# Fitting a nanobody to a RelE/ParE family toxin

The site on this type II toxin-antitoxin system RelE/ParE family toxin, from the Vibrio harveyi group, poses a mixed chemical problem. Its strands expose leucine and alanine beside acidic residues and polar loops, so a binder must cover greasy surface while satisfying nearby charges and backbone groups. The binder here is a nanobody (VHH). All structures and binding effects are computed estimates that only experiments could confirm.

Target sequence: MENQKYQLAFDEAFVKDLKKLQKQQAKLIINYLKGVAQLNDAKSRGKAMRYSKVGLWRYRVGDYRIICDIQENNMLVLVLAVGHRSSIYI

Starting nanobody: QVQLQESGGGLVQPGGSLRLSCAASGSISDLLSMGWYRQPPGKQREWVATILSSGKTYYADSVKGRFAISRDNAKNTVYLQMNDLKPEDTAVYYCNAKSVSSVSWGQGTQVTVSS

This is the structural model for those sequences.
């Protein structure tokens, strides 16, 4: 039984963003990402970003959005940023 | 917007080395990562290496141990040192820069490894 298929790599910018959140919200985001790392296909959740942001992937946890760079052939999820839906998508 | 200019491509024999450069200009203060992709003849573009704003580096399995990505912050330039080159490394190499607001690509530089 495989518990984690993807390597998660948390960028320093993501860690700084996360530290600004209440502890319970940060925990929900981390638990969500751990769940993504257990999937056979990390892109079975979330959505491809569009227009000028093509090449990035977005996950949603409540009102927060998580921006990732997924290198599928190498089973790698680079977690780049997290922010409130109103600030990270404008 | 971020503008990217690659240089350093060329023709090299197997076992040889090349260093690619990618100079970034424009709205560079918000970059989250820079990296390299390549497109071999007749194939889809594939990821090669990434350097995050933290300085951490990640590599595709096919190049790990042979290629090294690095950054010179004073010059806003990212490098790809390619050692022990093989014919299968022949490709157009593209620089890439990612922020929360945009993803930018360079024009590409040709690397040819001929036996």
């Amino acid at each position: 039984m495989e518990n984690q298929k993807y390597q998660l790599a948390f960028d320093e910018a993501f860690v700084k963003d996360l530290k600004k959140l209440q502890k319970q919200q940060a925990k929900l985001i981390i638990n969500y990402l751990k769940g993504v790392a257990q999937l056979n296909d990390a892109k079975s959740r979330g959505k491809a970003m569009r227009y000028s942001k093509v090449g990035l992937w977005r996950y949603r946890v409540g009102d927060y959005r998580i921006i990732c760079d997924i290198q599928e052939n190498n089973m790698l999820v680079l977690v780049l940023a997290v922010g409130h839906r109103s600030s990270i998508y404008i | 917007q971020v503008q990217l200019q690659e240089s350093g491509g060329g023709l090299v024999q197997p076992g040889g080395s090349l260093r690619l450069s990618c100079a970034a200009s424009g709205s560079i203060s918000d970059l989250l990562s820079m990296g390299w992709y390549r497109q071999p003849p007749g194939k889809q573009r594939e990821w090669v290496a990434t350097i995050l704003s933290s300085g951490k580096t990640y590599y595709a399995d096919s190049v790990k141990g042979r290629f090294a990505i690095s950054r010179d912050n004073a010059k806003n330039t990212v490098y790809l040192q390619m050692n022990d080159l093989k014919p299968e490394d022949t490709a157009v190499y593209y620089c890439n820069a990612k922020s929360v607001s945009s993803v930018s690509w360079g024009q590409g530089t040709q690397v040819t490894v001929s036996s």

Numbering runs sequentially along each chain and follows no antibody scheme. Each round edits the baseline, the best design so far, and is compared with it.

## Round 1: K56R and Y58V

Both edits fall in CDR2, where K56 has no steady partner and Y58 lies against target A9, L76 and L78. The variant is predicted to bind much more weakly and is dropped. It has no reliable pose. Valine may be too short to cover the tyrosine's patch, though the arginine could also contribute.

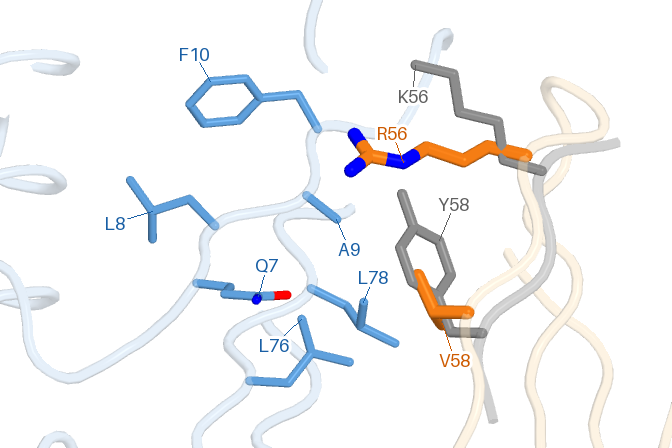
Y58V and K56R near target A9, F10, L76 and L78, with old side chains gray, new ones orange and target residues blue. Only one of the repeated predictions is pictured each time, with dashes for its possible hydrogen bonds; some don't hold up in repeat predictions, and the text doesn't count them.

## Round 2: L52F and S102R

L52 in CDR2 rests on target D11, while S102 in CDR3 grazes target S52 and K53. Predicted binding is improved, and both edits enter the baseline. F52 keeps the D11 contact and reaches target L78 and L80, whereas R102 remains peripheral. A ring covering exposed leucines is a plausible benefit, but the pairing leaves the credit unassigned.

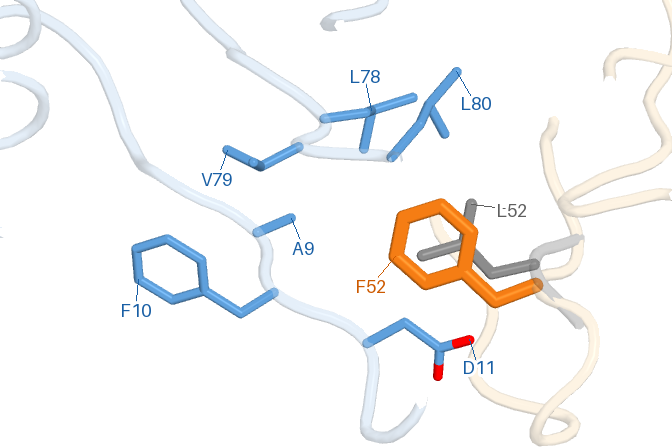
L52F beside target D11, L78 and L80.

## Round 3: S101R and V103I

In CDR3, S101 and V103 both hydrogen-bond through backbone to target S52, and V103 also meets target K53 and L56. The pair is predicted to be very damaging, so the baseline stays. The model cannot place the variant with confidence. Extra bulk may disturb the close approach that backbone bonding requires.

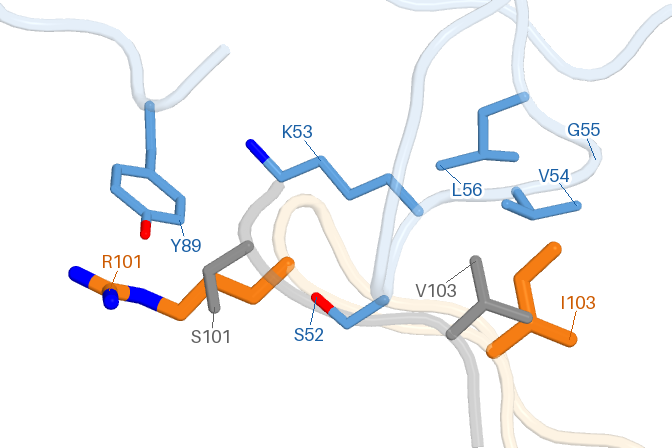
V103I and S101R near target S52, K53, L56 and Y89.

## Round 4: T50I and R102I

T50 in CDR2 contacts target L78, and R102 brushes target S52 and K53. Predicted binding is sharply reduced and neither edit is kept. No dependable pose emerges, leaving it unclear whether isoleucine crowds position 50 or the arginine is missed.

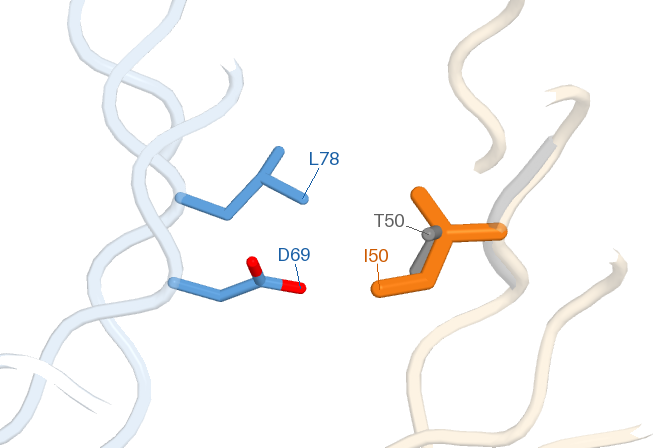
T50I, laid onto the earlier design's pose, with target D69 and L78.

## Round 5: S101G and R102S

These edits shrink the binder's S101, backbone-bonded to target S52, and its lightly engaged neighbor R102. The variant is predicted to bind more weakly and is set aside. G101 retains the bond, S102 still skims the target loop, and binder V100 gains target I88. These contacts do not explain the loss, though glycine may loosen CDR3.

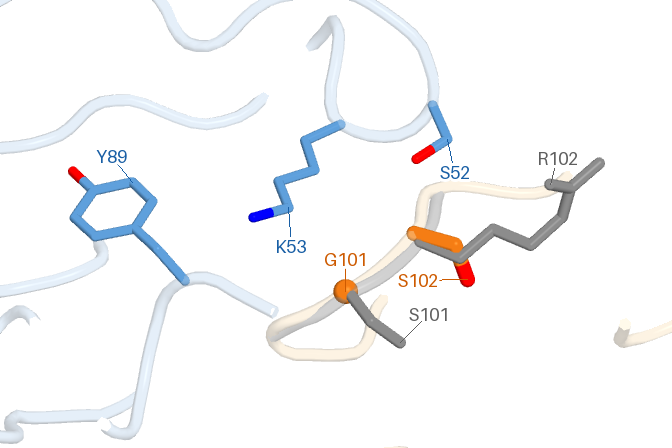
S101G and R102S near target S52, K53 and Y89.

## Round 6: S53D and S101P

S53 in CDR2 hydrogen-bonds to target D11, and S101 to target S52. A large drop in binding is predicted, leaving the baseline in place. The pose is uncertain, but both edits are suspect: aspartate brings negative charge toward D11, and proline restricts a backbone used for binding.

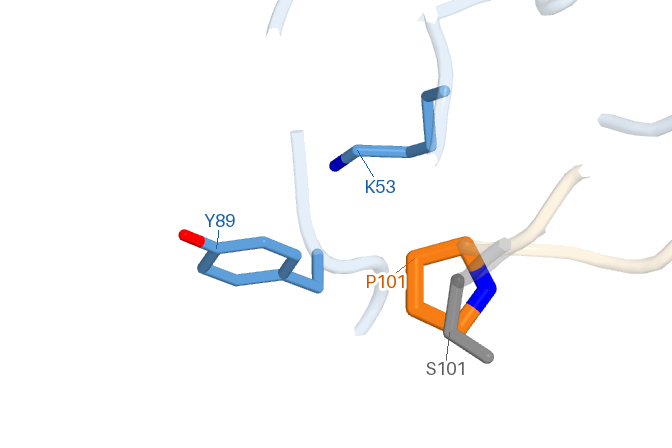
S101P with target K53 and Y89.

## Round 7: L32S and S53V

L32 in CDR1 sits against target L80, and binder S53 offers a hydrogen bond to target D11. Predicted binding is greatly reduced, and the pair is discarded. No convincing complex forms in the model. The edits may mismatch both partners, putting a hydroxyl by the leucine and a hydrocarbon by the aspartate.

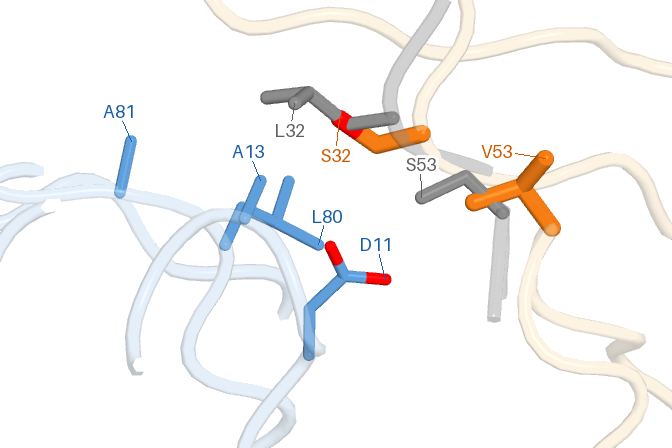
L32S and S53V near target D11, A13, L80 and A81.

## Round 8: Y58K and S101M

Binder Y58 covers target A9, L76 and L78, while S101 bonds to target S52. This combination is predicted to be highly damaging and is not retained. Its placement is unresolved. A flexible, charged lysine is probably a poor substitute for a ring on this nonpolar patch, although methionine's share is unknown.

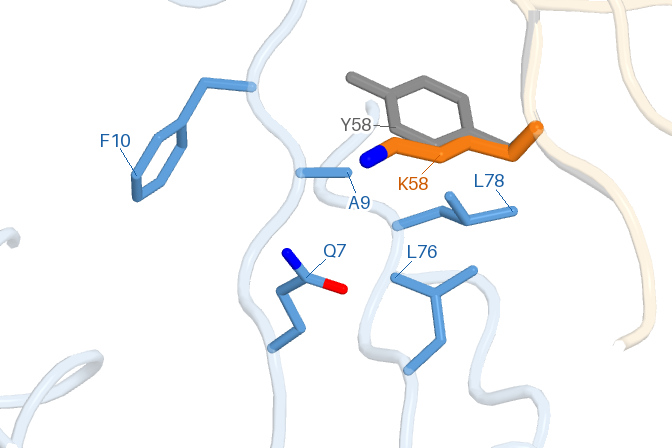
Y58K, laid onto the earlier design's pose, with target A9, L76 and L78.

## Round 9: L32I and S53L

The binder's L32 touches target L80, and its S53 bonds to target D11. The variant is predicted to bind far more weakly, so the baseline holds. There is no trustworthy pose. Like valine, leucine at 53 offers aspartate no side-chain hydrogen bond, and the altered branching at 32 may matter too.

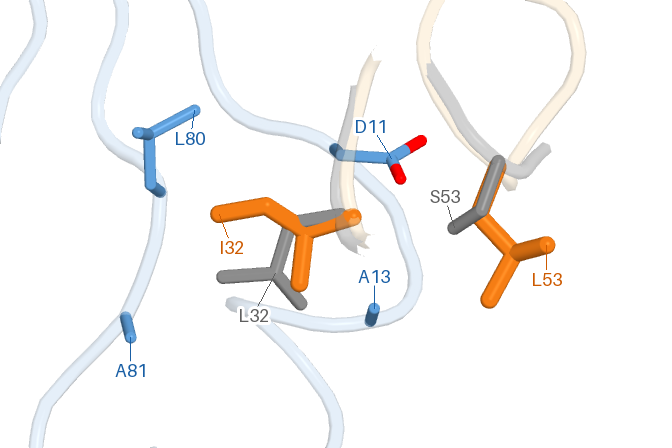
L32I and S53L, laid onto the earlier design's pose, near target D11 and L80.

## Round 10: T50S and S101P

Binder T50 leans on target L78, and S101 makes its backbone bond to target S52. Predicted binding falls steeply, and both edits are dropped. S50 has no steady contact, and P101 instead meets target Y89. Binder V100 and W105 pick up target I67 and V54 respectively, but V103 loses its S52 bond and K53 contact. Proline probably reshapes CDR3, with new packing failing to replace the backbone pairing.

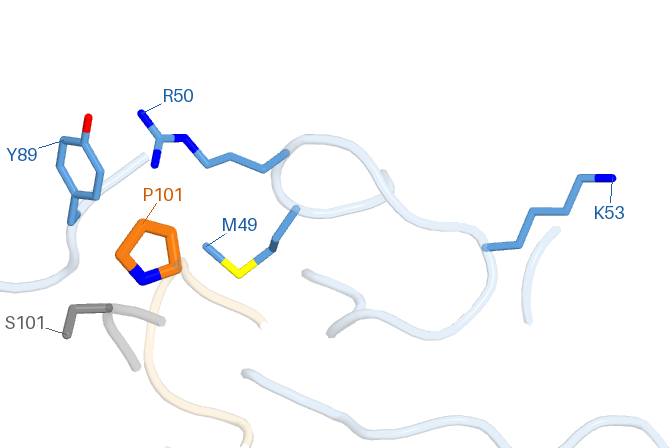
S101P among target M49, R50, K53 and Y89.

## Round 11: Y58W and K98D

Y58 lies over target A9, L76 and L78, while K98 in CDR3 contacts target L56 and forms a salt bridge with target D69. The edits are predicted to be severely damaging and go no further. The model finds no reliable arrangement. Charge reversal likely turns attraction to D69 into repulsion, obscuring whether tryptophan fits.

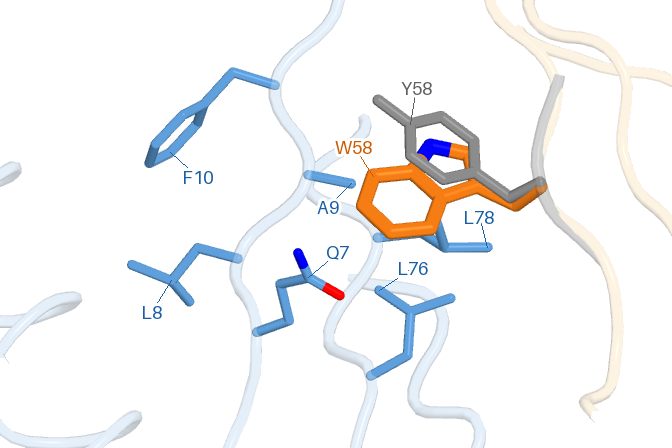
Y58W, laid onto the earlier design's pose, with target A9, L76 and L78.

## Round 12: Y58K and S99G

The edits replace Y58, on the target's A9, L76 and L78 patch, and CDR3's S99, which only grazes target L56. Much weaker binding is predicted, and the baseline stands. The pose is again unresolved. A second large loss with K58 strengthens the suspicion that the ring matters, though glycine could also unsettle CDR3.

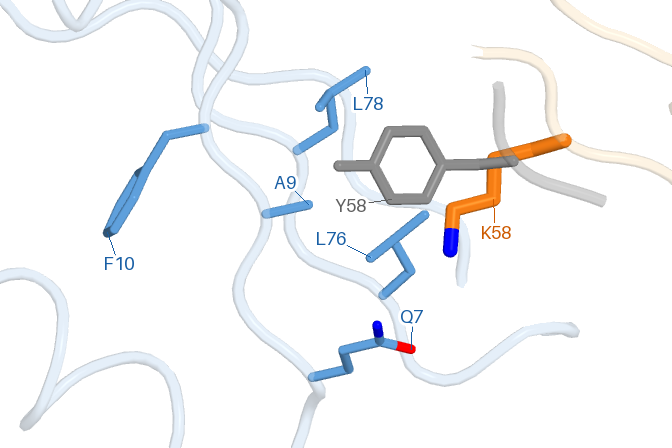
Y58K near target A9, L76 and L78.

## Round 13: T50S and F52L

In CDR2, T50 contacts target L78, and F52 spans target D11, L78 and L80. Predicted binding is essentially unchanged, and the baseline is retained. S50 skims target D69 and L78, while L52 keeps only D11. The ring's extra reach therefore seems dispensable here, which cautions against crediting it alone for round 2. Tolerance of S50 also points to proline as the trouble in round 10.

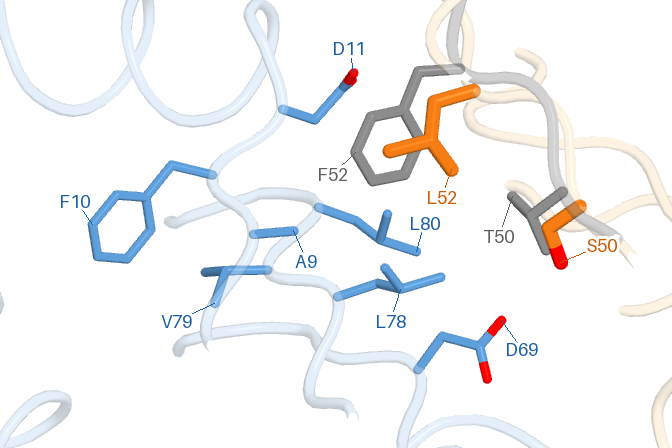
F52L and T50S near target D11, D69, L78 and L80.

## Round 14: Y58F and V103I

Binder Y58 rests on target A9, L76 and L78. V103 pairs with the backbone of target S52 and touches target K53 and L56. Predicted binding is strongly reduced, so neither edit is adopted. F58 preserves the tyrosine's contacts, but I103 trades the valine's for target G55, and binder S101 loses its S52 bond. The larger isoleucine probably displaces CDR3.

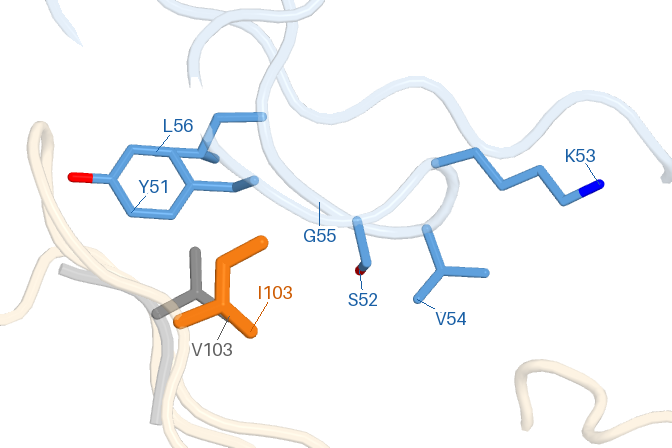
V103I beside target S52, K53, G55 and L56.

## Round 15: L32F and R102A

Binder L32 meets target L80, and R102 lightly touches target S52 and K53. This variant is predicted to bind much more weakly and is left behind. F32 adds target A13 and A81, A102 only brushes S52, and binder V100 gains a backbone bond to K53. The added contacts do not account for the loss, which could come from either edit.

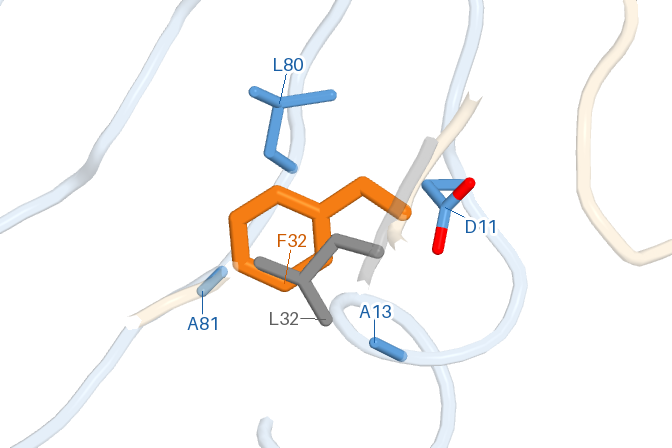
L32F near target A13, L80 and A81.

## Round 16: Y58F and S101I

Y58 covers target A9, L76 and L78, and S101 is backbone-bonded to target S52. The pair is predicted to be tolerated, with no clear gain, so the baseline remains. F58 keeps A9 and L78. I101 preserves the bond and reaches target Y89, while binder R102 settles against S52. The tyrosine hydroxyl seems unnecessary and position 101 can accept some bulk, further implicating V103I in rounds 3 and 14.

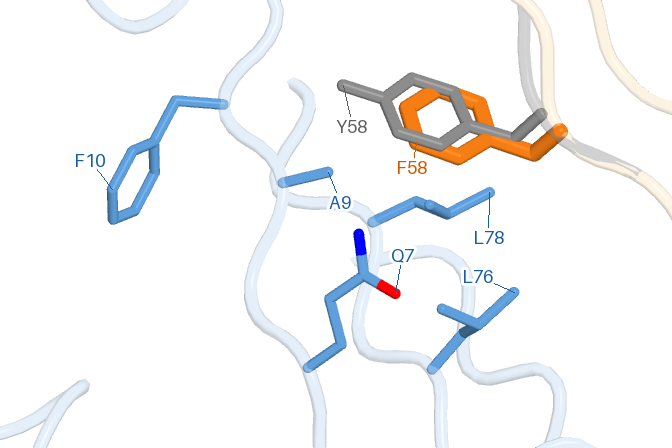
Y58F with target A9, L76 and L78.

## Round 17: S54F and K56R

In the current baseline's CDR2, S54 hydrogen-bonds to target D11 and K56 to the backbone of target F10. Binding is predicted to be far weaker, and the edits are rejected. No confident placement is found. Phenylalanine removes a hydroxyl that suits D11, and arginine, also present in round 1, may not reproduce lysine's geometry.

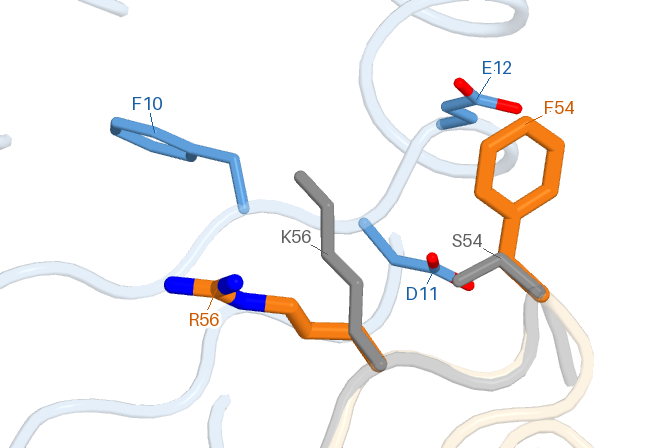
S54F and K56R, laid onto the earlier design's pose, near target F10, D11 and E12.

## Round 18: S33T and S53N

S33 in CDR1 grazes target L80, and S53 in CDR2 hydrogen-bonds to target D11. The variant is predicted to bind more tightly and becomes the baseline. T33 remains marginal, but N53 and binder S54 now both make backbone bonds to D11. Binder F52 adds target F10, and R102 rests on target S52. Neutral, polar asparagine may help CDR2 turn around the aspartate, although threonine's contribution cannot be separated.

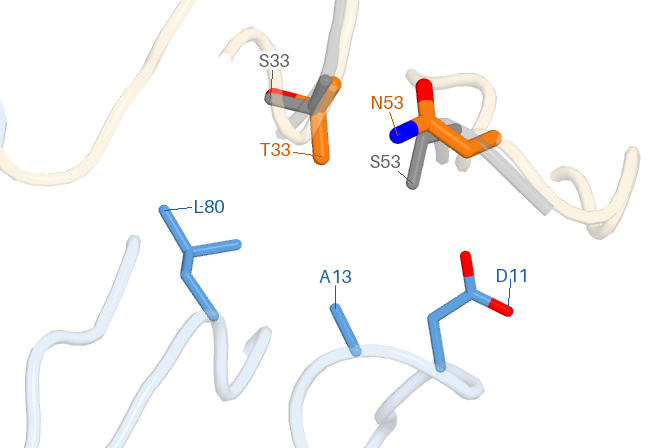
S53N and S33T near target D11, A13 and L80.

## Round 19: L32G and K56T

Binder L32 lies against target L80, and K56 bonds to the backbone of target F10. The edits are predicted to be very damaging and are not carried forward. Neither new residue holds a steady contact. Binder F52 loses L80, and N53 and S54 lose their backbone bonds to target D11, though V100 gains one to target K53. Shortening these flanking side chains apparently leaves CDR2 less well seated.

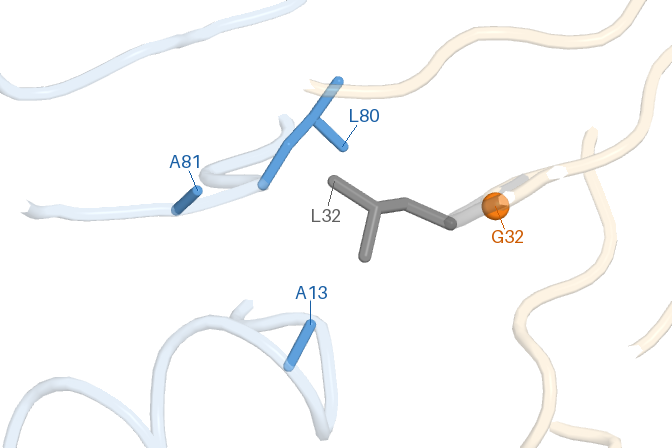
L32G near target A13, L80 and A81.

## The resulting design

The best design comes from round 18 and carries S33T, L52F, S53N and S102R. It has a confidently modelled interface and is predicted to bind much more tightly than the starting nanobody.

Final nanobody: QVQLQESGGGLVQPGGSLRLSCAASGSISDLLTMGWYRQPPGKQREWVATIFNSGKTYYADSVKGRFAISRDNAKNTVYLQMNDLKPEDTAVYYCNAKSVSRVSWGQGTQVTVSS

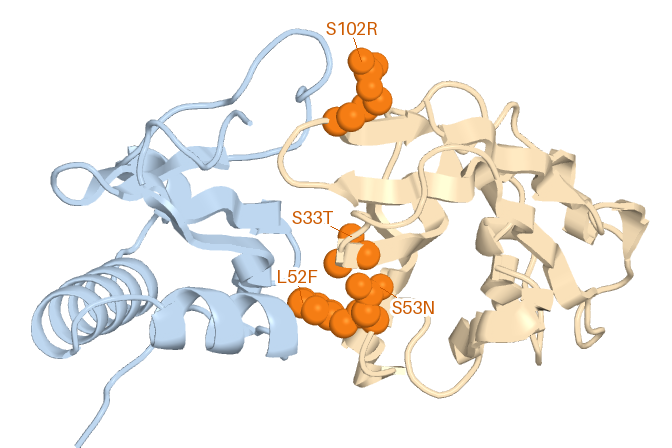
The whole final complex, with the target pale blue, the binder pale orange and side chains that differ from the start as orange spheres.

## What this target wants from a binder

The predictions favor nonpolar cover over target A9, L76, L78 and L80. That means leucine at binder position 32, a small residue at 50, phenylalanine or leucine at 52, and tyrosine or phenylalanine at 58. Framework Y37 bonds to target Q71, and W47 rests on target Q71, N74 and L76, though neither is tested by an edit.

Around target F10 and D11, the favored binder residues are polar: N53, S54 and K56. In CDR3, the models favor K98 opposite target D69, and a loop shape that lets residues 101 and 103 bond through backbone to target S52. Valine suits 103, serine or isoleucine fits at 101, and arginine is worth keeping at 102 despite its light contact.

The predictions disfavor acids facing target D11 or D69, greasy side chains at binder 53 or 54, lysine or valine at 58, proline at 101 and isoleucine at 103. Because every edit is tested in a pair, these preferences are inferences. Overall, preserving the backbone bonds and charge pairing appears to matter more for predicted binding than adding contacts.